The site on the Curtobacterium UPF0102 protein DEI97_010465 poses a problem of mixed chemistry. The target's Val96, Pro97, Ala98 and Phe100, in a helix, and Ala110 and Ile111, in a strand, offer nonpolar surface, while its Arg51, Arg93, Arg104 and Arg109 bring long, positively charged side chains. A 67-residue helical minibinder has to accommodate both.

Target sequence: MTNRADRPDVGGALPRRDPRRTTGNVGEDHAVEWLERHGFSIIDRNWRCARGEVDIVARDGDTIVFIEVKTRTGQTTGHPLEAVTPRKLARIRQLVPAWFHAHRDQTARAIRIDCIAVTMIADHVAIEHVEALG

Starting binder: MDEILIFAIQNMIELVEQYESIEENADKISGEEVEEQKEDVKEQYELAKEIFLHQMKKSLKRQLKNQ

A model of the two together, with the target as the first chain:
């Protein structure tokens, strides 16, 4: 039994682009995956209120953790992880009460503010997790 | 004391300090700006107080259950 030859190159299509895959979105996906592998339970992603936004809110045991994700592409030079500035840290701290106001069923014995730095270069992803920024 | 309660108290103290700073510098900005800044601080303070009261109530309920 012989199969017919496949039709030749009908419409050599260009590679598809997914415009929804921004650098930030892909980096955040990697951060979530890392957190889940390390025992965190994700509560919120991209939570917003009148005072700003939080990239990830997660539970680590009795602690609710508010997480800033920083994403970089295109470099293998080992550029220093950009520090979360004191101003950004203060902004995140201001969001914590608003978050609990919106999530009255959530309890915690502590809160923590963390940063996850995601470096994406070619097919390599590097994750750095900085706990307890302040 | 649970660390979240300490966080809430520290947040409220910081907000009182911000309120005092607004009052100390009131002659350097318009009266409308003063009132806007004070109202923003009050809103943040009420949210921080909500955390404290809500989480304290849960802690106290736990104590009552254990009597």
């Amino acid at each position: 039994m012989t199969n017919r030859a496949d039709r030749p190159d009908v419409g050599g299509a260009l590679p598809r682009r997914d415009p929804r895959r921004t650098t930030g979105n892909v980096g955040e996906d990697h951060a979530v995956e890392w957190l889940e592998r390390h025992g965190f339970s994700i509560i919120d992603r991209n939570w917003r209120c009148a005072r700003g936004e939080v990239d990830i809110v997660a539970r680590d045991g009795d602690t609710i953790v508010f997480i800033e994700v920083k994403t970089r592409t295109g470099q293998t030079t080992g550029h220093p992880l950009e520090a979360v500035t004191p101003r950004k840290l203060a902004r995140i701290r201001q969001l914590v009460p608003a978050w609990f106001h919106a999530h009255r069923d959530q309890t915690a014995r502590a809160i923590r503010i963390d940063c996850i730095a995601v470096t994406m270069i070619a097919d390599h992803v590097a994750i750095e997790h900085v706990e307890a920024l302040g | 004391m649970d660390e979240i309660l300490i966080f809430a108290i520290q947040n409220m103290i910081e907000l009182v300090e911000q309120y005092e700073s607004i009052e100390e510098n009131a002659d350097k900005i318009s009266g409308e700006e003063v009132e806007e800044q004070k109202e923003d601080v009050k809103e943040q303070y009420e949210l921080a107080k909500e955390i404290f009261l809500h989480q304290m109530k849960k802690s106290l309920k736990r104590q009552l259950k254990n009597q």

Every structure here, and every rise, fall or tie in binding, is a computed estimate rather than a measurement. Each mutant is made from the parent sequence, meaning the best binder so far, and edits always refer to the binder.

The first mutant is p.Glu14Ala + p.Arg62Asp. Glu14, in helix 1, forms a salt bridge with target Arg93, and Arg62, in helix 2, sits near the like charge of target Arg109. Judged against the parent sequence, its predicted hold is neither firmer nor looser, and the parent stays. Neither new residue keeps a steady contact, and binder His54 loses its hydrogen bond to the backbone of target Arg104. Either both positions matter little, or lost attraction offsets relieved repulsion.

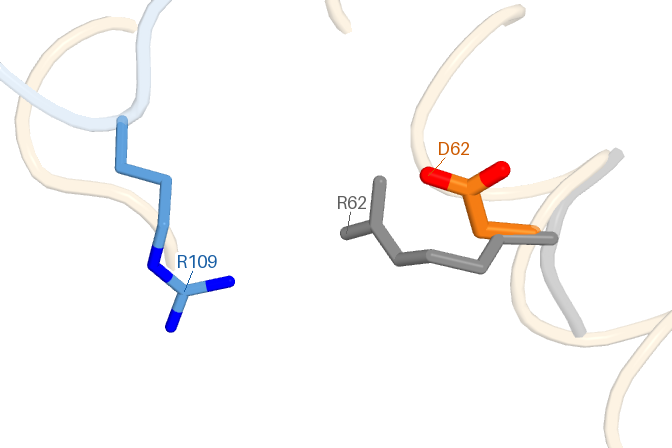
The p.Arg62Asp edit near target Arg109, with the old side chain gray, the new one orange and target residues blue. Throughout, dashed lines are the polar contacts of just the one model drawn; the text goes by what most predictions agree on, which may be fewer bonds.

Next is p.Gln44Glu + p.Ala48Met, in helix 2, where Gln44 rests against target Arg51 and Ala48 grazes target Pro97. With these edits on the binder, predicted binding is far down versus the parent sequence. No reliable bound arrangement emerges. Methionine may crowd a space sized for alanine, but the two edits cannot be separated.

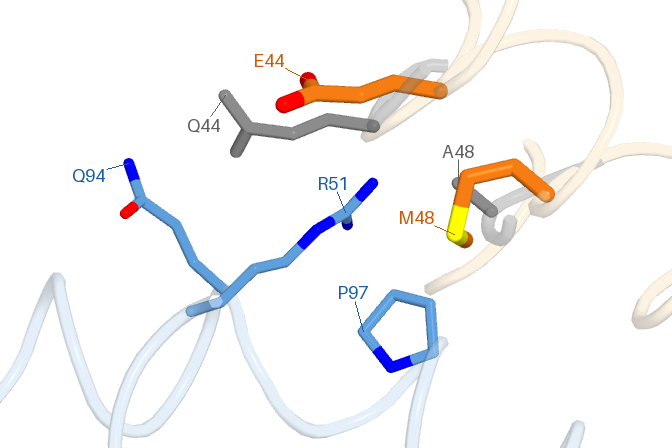
The p.Gln44Glu + p.Ala48Met edits with target Arg51, Gln94 and Pro97.

In p.Glu3Trp, the helix 1 residue being replaced makes a backbone-to-backbone hydrogen bond with target Arg109 and touches target Ala110. The computed binding call is a large loss. The mutant cannot be placed on the target with confidence. Perhaps the bulky indole keeps the two backbones from meeting.

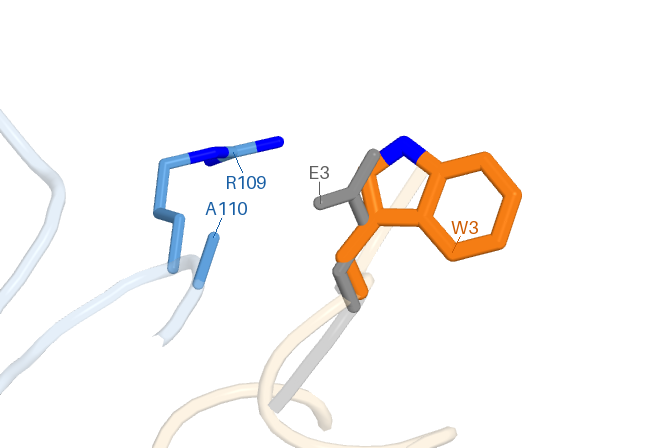
The p.Glu3Trp edit laid onto the parent's pose, with target Arg109 and Ala110.

The edit p.Glu14Pro replaces the helix 1 partner in the salt bridge to target Arg93. Expected effect on the binder's hold: looser. Pro14 has no lasting target contact. Binder Ala48 and Phe52 now meet target Pro97, and binder Ile51 meets target His101, but binder Ile4 and Glu50 leave target Phe100 and His101, respectively. Since alanine is tolerated here in a double mutant, proline's distortion of the helix is a likelier cause than the missing charge.

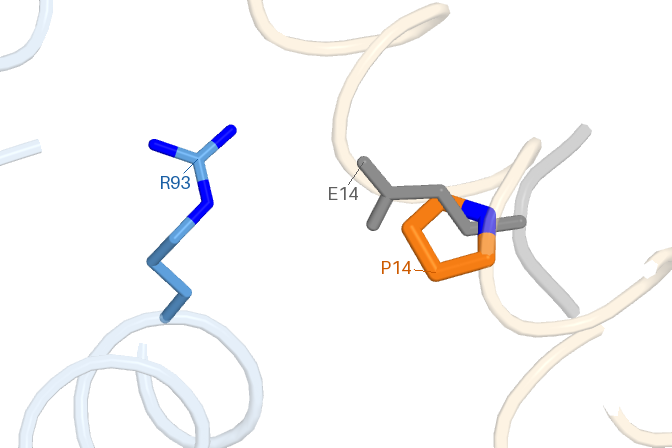
The p.Glu14Pro edit with target Arg93.

The mutant p.Ile4Arg + p.Phe7Ile alters two nonpolar residues of helix 1. Ile4 contacts target Phe100, Ala108, Arg109 and Ile111 and pairs its backbone with that of Arg109, while Phe7 covers target Arg93, Val96, Pro97 and Ile111. Assessed for binding, this mutant is predicted to hold far less strongly than the parent sequence. Its position on the target is unresolved. Burying a charge and removing a broad ring could each be costly.

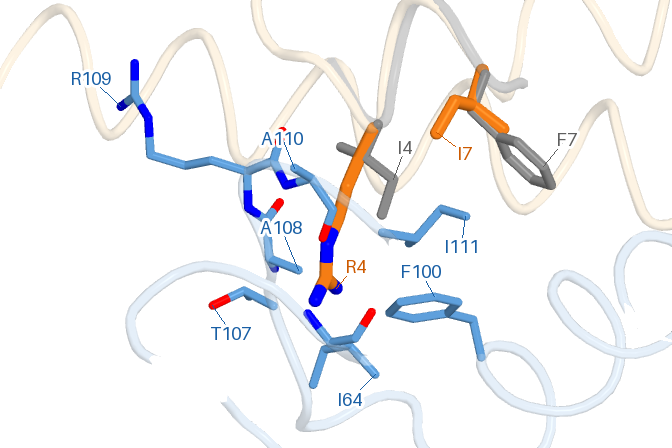
The p.Ile4Arg + p.Phe7Ile edits laid onto the parent's pose, with target residues including Phe100, Arg109 and Ile111.

With p.Phe7Tyr, a hydroxyl is added to the ring lying against target Arg93, Val96, Pro97 and Ile111. Compared with the parent sequence, the modelled hold is looser. Tyr7 hydrogen-bonds to the backbone of target Arg93 and keeps three of the four contacts, losing Pro97. The new bond apparently does not repay the lost packing and the cost of taking a hydroxyl out of water.

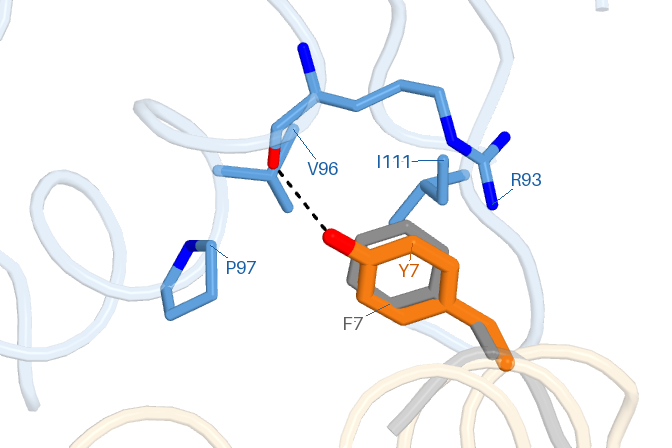
The p.Phe7Tyr edit with target Arg93, Val96, Pro97 and Ile111.

The edit p.Glu3Asp shortens the acidic residue that touches target Ala110 and bonds to the backbone of target Arg109. With it on the binder, predicted binding is flat, so the parent sequence stays. Asp3 preserves both contacts, although binder His54 loses its bond to target Arg104. A backbone interaction plausibly has little need of glutamate's extra methylene.

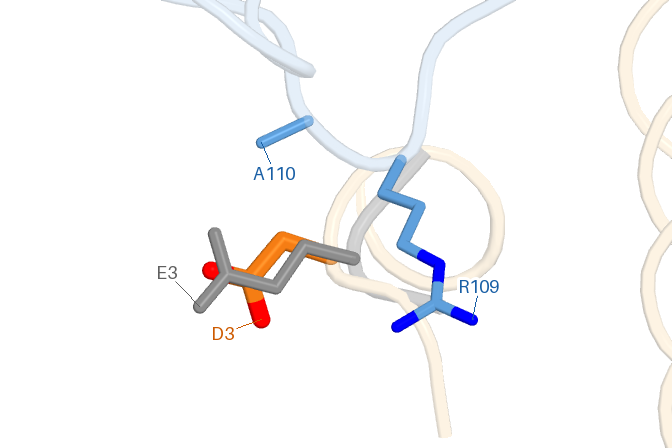
The p.Glu3Asp edit with target Arg109 and Ala110.

At the same position, p.Glu3Tyr puts an aromatic ring where glutamate meets target Arg109 and Ala110. The predicted binding call is a loss. The binder shifts: its Tyr3 reaches target Ile111, its Ile4 and Ala8 meet target Pro97, and its Asn11 bonds to the backbone of target Gln94. Meanwhile binder Asp2 stops packing against target Arg109, and binder Ile4 loses target Ala108. Both backbone bonds to Arg109 disappear, which probably outweighs the new contacts.

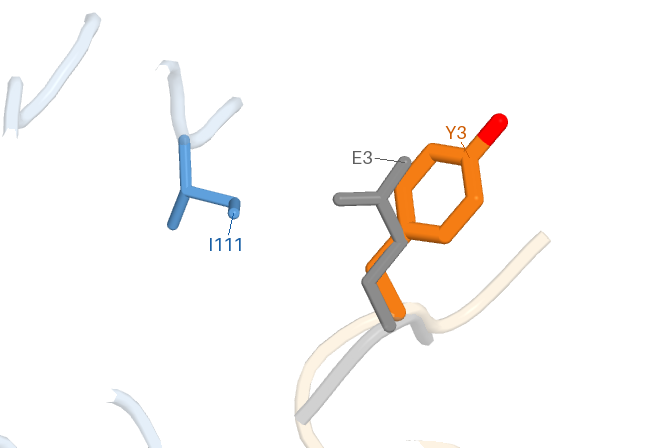
The p.Glu3Tyr edit with target Ile111, the parent binder laid onto the mutant's pose.

The edit p.Phe7Trp enlarges the ring facing target Arg93, Val96, Pro97 and Ile111. Computed effect on the binder's hold: much tighter. This mutant becomes the parent sequence. Trp7 touches the same residues, so the contacts alone do not explain the gain. The broader indole probably covers this patch more completely, and unlike tyrosine it keeps Pro97.

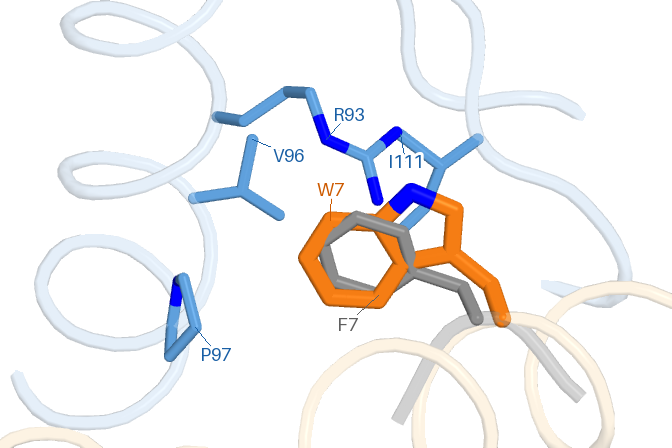
The p.Phe7Trp edit with target Arg93, Val96, Pro97 and Ile111.

In the loop before helix 1, p.Asp2Asn neutralizes a residue that lies against target Arg109 and forms a salt bridge with it. When binding is assessed, the mutant is predicted to hold less strongly than the parent sequence. Asn2 only brushes the arginine. Because the two side chains are nearly the same size, the lost charge is the likely cause.

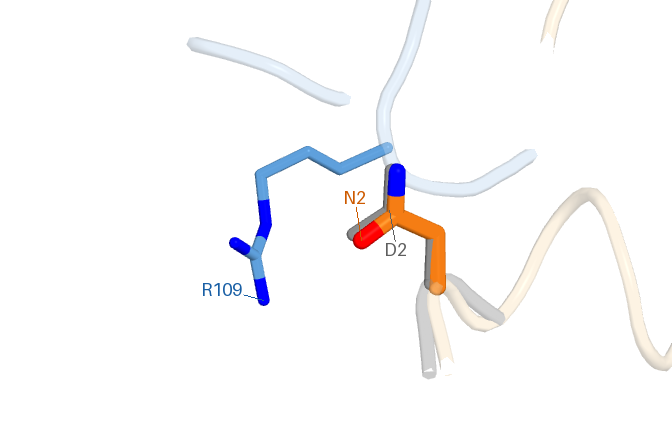
The p.Asp2Asn edit with target Arg109.

The mutant p.Glu3Asp + p.Leu47Val spans both helices. Glu3 adjoins target Arg109 and Ala110, and Leu47 nestles against target Pro97, Ala98 and His101. Judged against the parent sequence, the predicted hold is far looser. No trustworthy complex is obtained. Since p.Glu3Asp alone is neutral in the earlier parent, suspicion falls on valine, which has less reach than leucine and suits a helix less well.

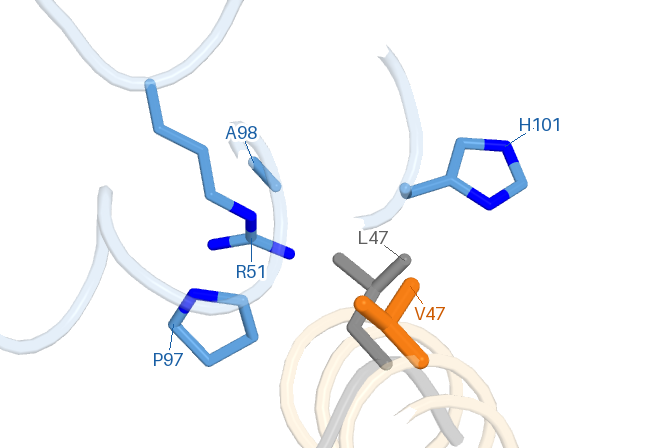
The p.Leu47Val edit laid onto the parent's pose, with target Arg51, Pro97, Ala98 and His101.

The edit p.Gln44Asn shortens a helix 2 amide that now contacts target Arg51 and Gln94. With it on the binder, computed binding is down versus the parent sequence. Asn44 hydrogen-bonds to Arg51 but no longer reaches Gln94. Binder Asp40 also loses its salt bridge to target Arg51, and binder Glu50 its packing against target His101. Glutamine's length seems to support the surrounding contacts.

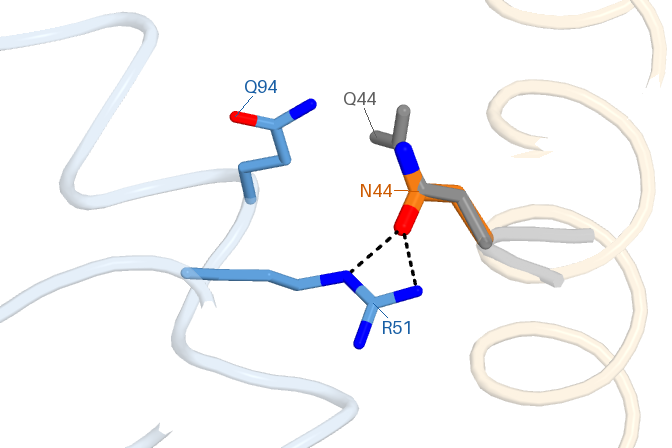
The p.Gln44Asn edit with target Arg51 and Gln94.

One helical turn away, p.Asp40Glu lengthens an acid that is salt-bridged to target Arg51. The modelled binding call is a loss. Glu40 keeps the bridge, while binder Trp7 loses contact with target Arg93. The longer side chain may nudge the binder's seating, though the local contacts offer no clear explanation.

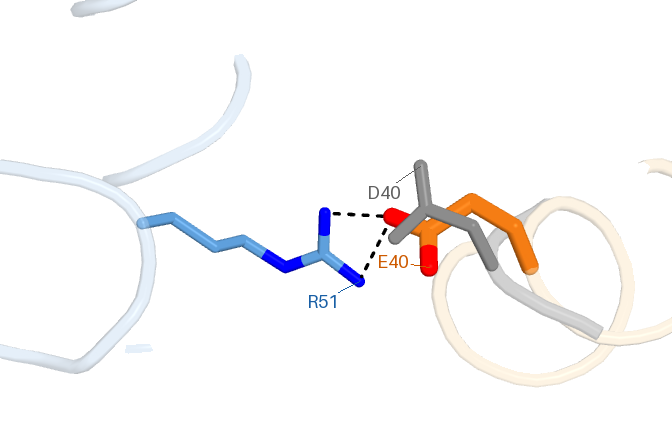
The p.Asp40Glu edit with target Arg51.

In helix 1, p.Asn11Phe replaces a small polar residue that only skims target Pro97. Predicted effect on the binder's hold: tighter. The edit joins Trp7 in the parent sequence. Phe11 lies against target Arg93, Gln94 and Pro97. Sitting one turn from Trp7, it probably extends the same nonpolar face over surface that asparagine leaves uncovered.

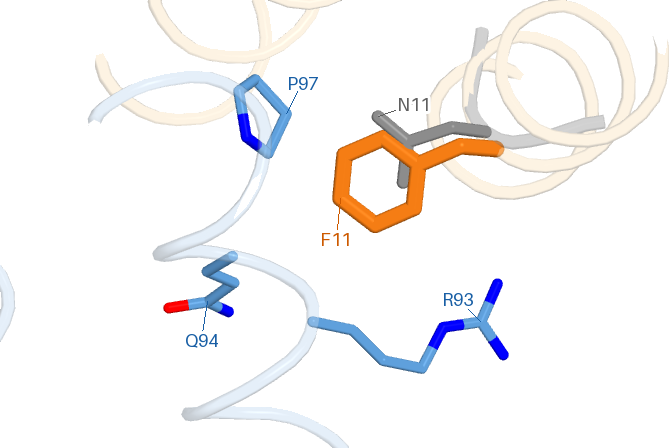
The p.Asn11Phe edit with target Arg93, Gln94 and Pro97.

The edit p.Asp2Glu lengthens the loop acid, which in this parent touches target Arg109 without a salt bridge. Assessed for binding, the mutant is expected to hold about as strongly as the parent sequence, and it is not carried forward. Glu2 keeps the contact and forms the bridge. Taken with the asparagine result, this suggests that charge matters more than length here.

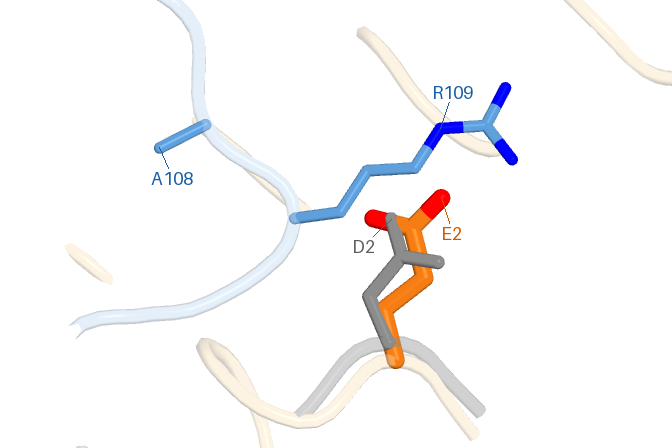
The p.Asp2Glu edit with target Ala108 and Arg109.

With p.Glu3Ile, a branched nonpolar residue replaces the glutamate beside target Arg109 and Ala110. Relative to the parent sequence, the computed hold is far looser. The binder finds no dependable placement. Branching close to the main chain may hinder backbone pairing, or a hydrophobic group here may encourage competing arrangements, as tyrosine seems to.

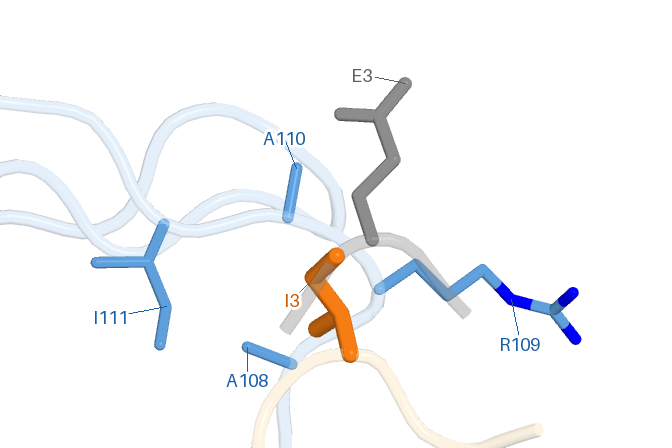
The p.Glu3Ile edit with target Ala108, Arg109, Ala110 and Ile111.

The mutant p.Glu3Arg + p.Ile51Met reverses the charge next to target Arg109 and Ala110 and replaces a helix 2 residue touching target Val96, Pro97 and Phe100. With this pair on the binder, predicted binding is up, and both edits enter the parent sequence. Arg3 and Met51 retain their predecessors' contacts, and binder Ala48 settles against target Pro97. Flexible methionine may fit more closely, but neither edit can be credited alone. Position 3 evidently need not be acidic.

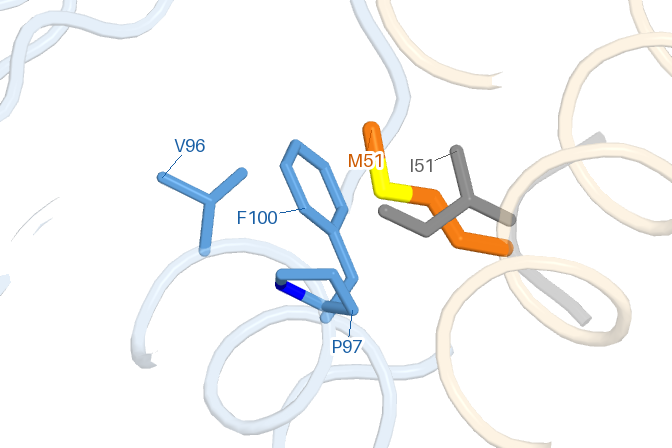
The p.Ile51Met edit with target Val96, Pro97 and Phe100.

The edit p.Arg62Tyr removes a helix 2 positive charge that lies against the similarly charged target Arg109. The computed binding call is no change, and Arg62 stays. Tyr62 makes no persistent contact, while binder Asp2 regains its salt bridge to Arg109. Better electrostatics may balance lost packing, or the position may simply be peripheral.

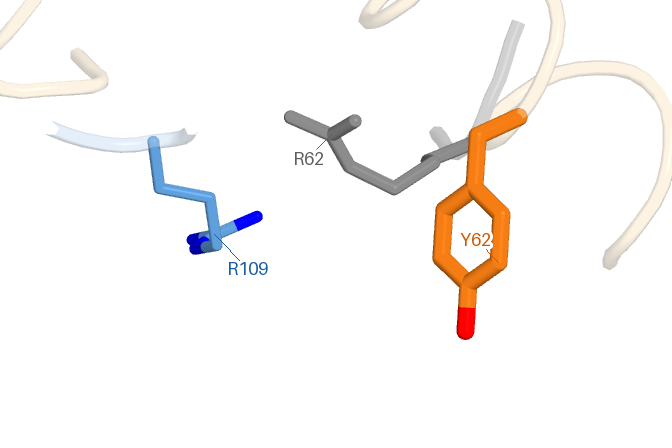
The p.Arg62Tyr edit with target Arg109.

In p.Glu43Tyr + p.Glu50Gln, two helix 2 acids are replaced. Glu43 forms a salt bridge with target Arg51. Glu50 forms one with target Arg104, and also touches and hydrogen-bonds to target His101. In binding, the mutant is predicted to roughly match the parent sequence, which is kept. Tyr43 scarcely reaches Arg51, and Gln50 retains only the hydrogen bond. The two bridges appear to contribute little net strength, as is common for ion pairs exposed to water.

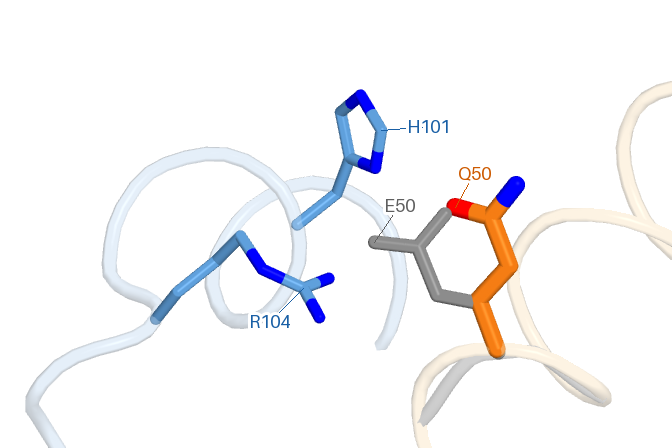
The p.Glu50Gln edit with target His101 and Arg104.

The best design overall carries p.Glu3Arg + p.Phe7Trp + p.Asn11Phe + p.Ile51Met. It is predicted to bind far better than the starting binder, and its interface is modelled with confidence.

Final binder: MDRILIWAIQFMIELVEQYESIEENADKISGEEVEEQKEDVKEQYELAKEMFLHQMKKSLKRQLKNQ

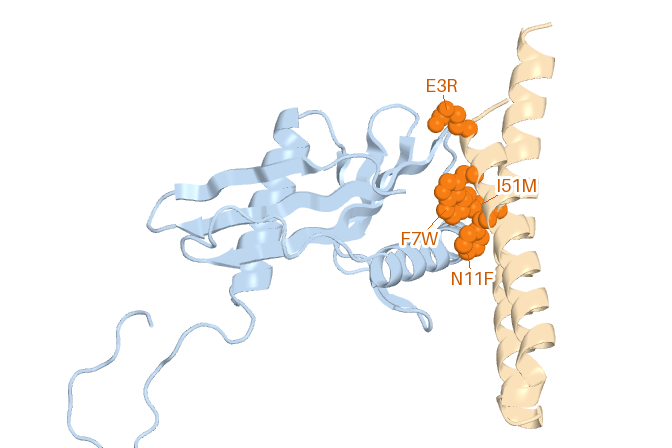
The whole final complex, with the target pale blue, the binder pale orange and side chains that differ from the start as orange spheres.

The predictions favor a broad nonpolar face around target Pro97. On binder helix 1, that means tryptophan at position 7, in preference to phenylalanine or tyrosine, and phenylalanine at 11. Binder Ile4, Leu47, Ala48 and Met51 complete the face, although the evidence for each comes from paired edits. The predictions also favor keeping the backbone of binder positions 3 and 4 hydrogen-bonded to target Arg109. Glutamate, aspartate and arginine at position 3 can all support this pairing.

Around that core, the modelled preferences are selective. Binder position 2 suits an acid of either length, whereas target Arg51 is better served by binder Asp40 and Gln44 than by their longer or shorter relatives. The charges at binder positions 14, 43, 50 and 62 look replaceable. The predictions disfavor aromatic residues or isoleucine at 3, asparagine at 2 and proline at 14. From the paired edits, they also warn against putting charge into the nonpolar face, shrinking its large side chains or crowding position 48.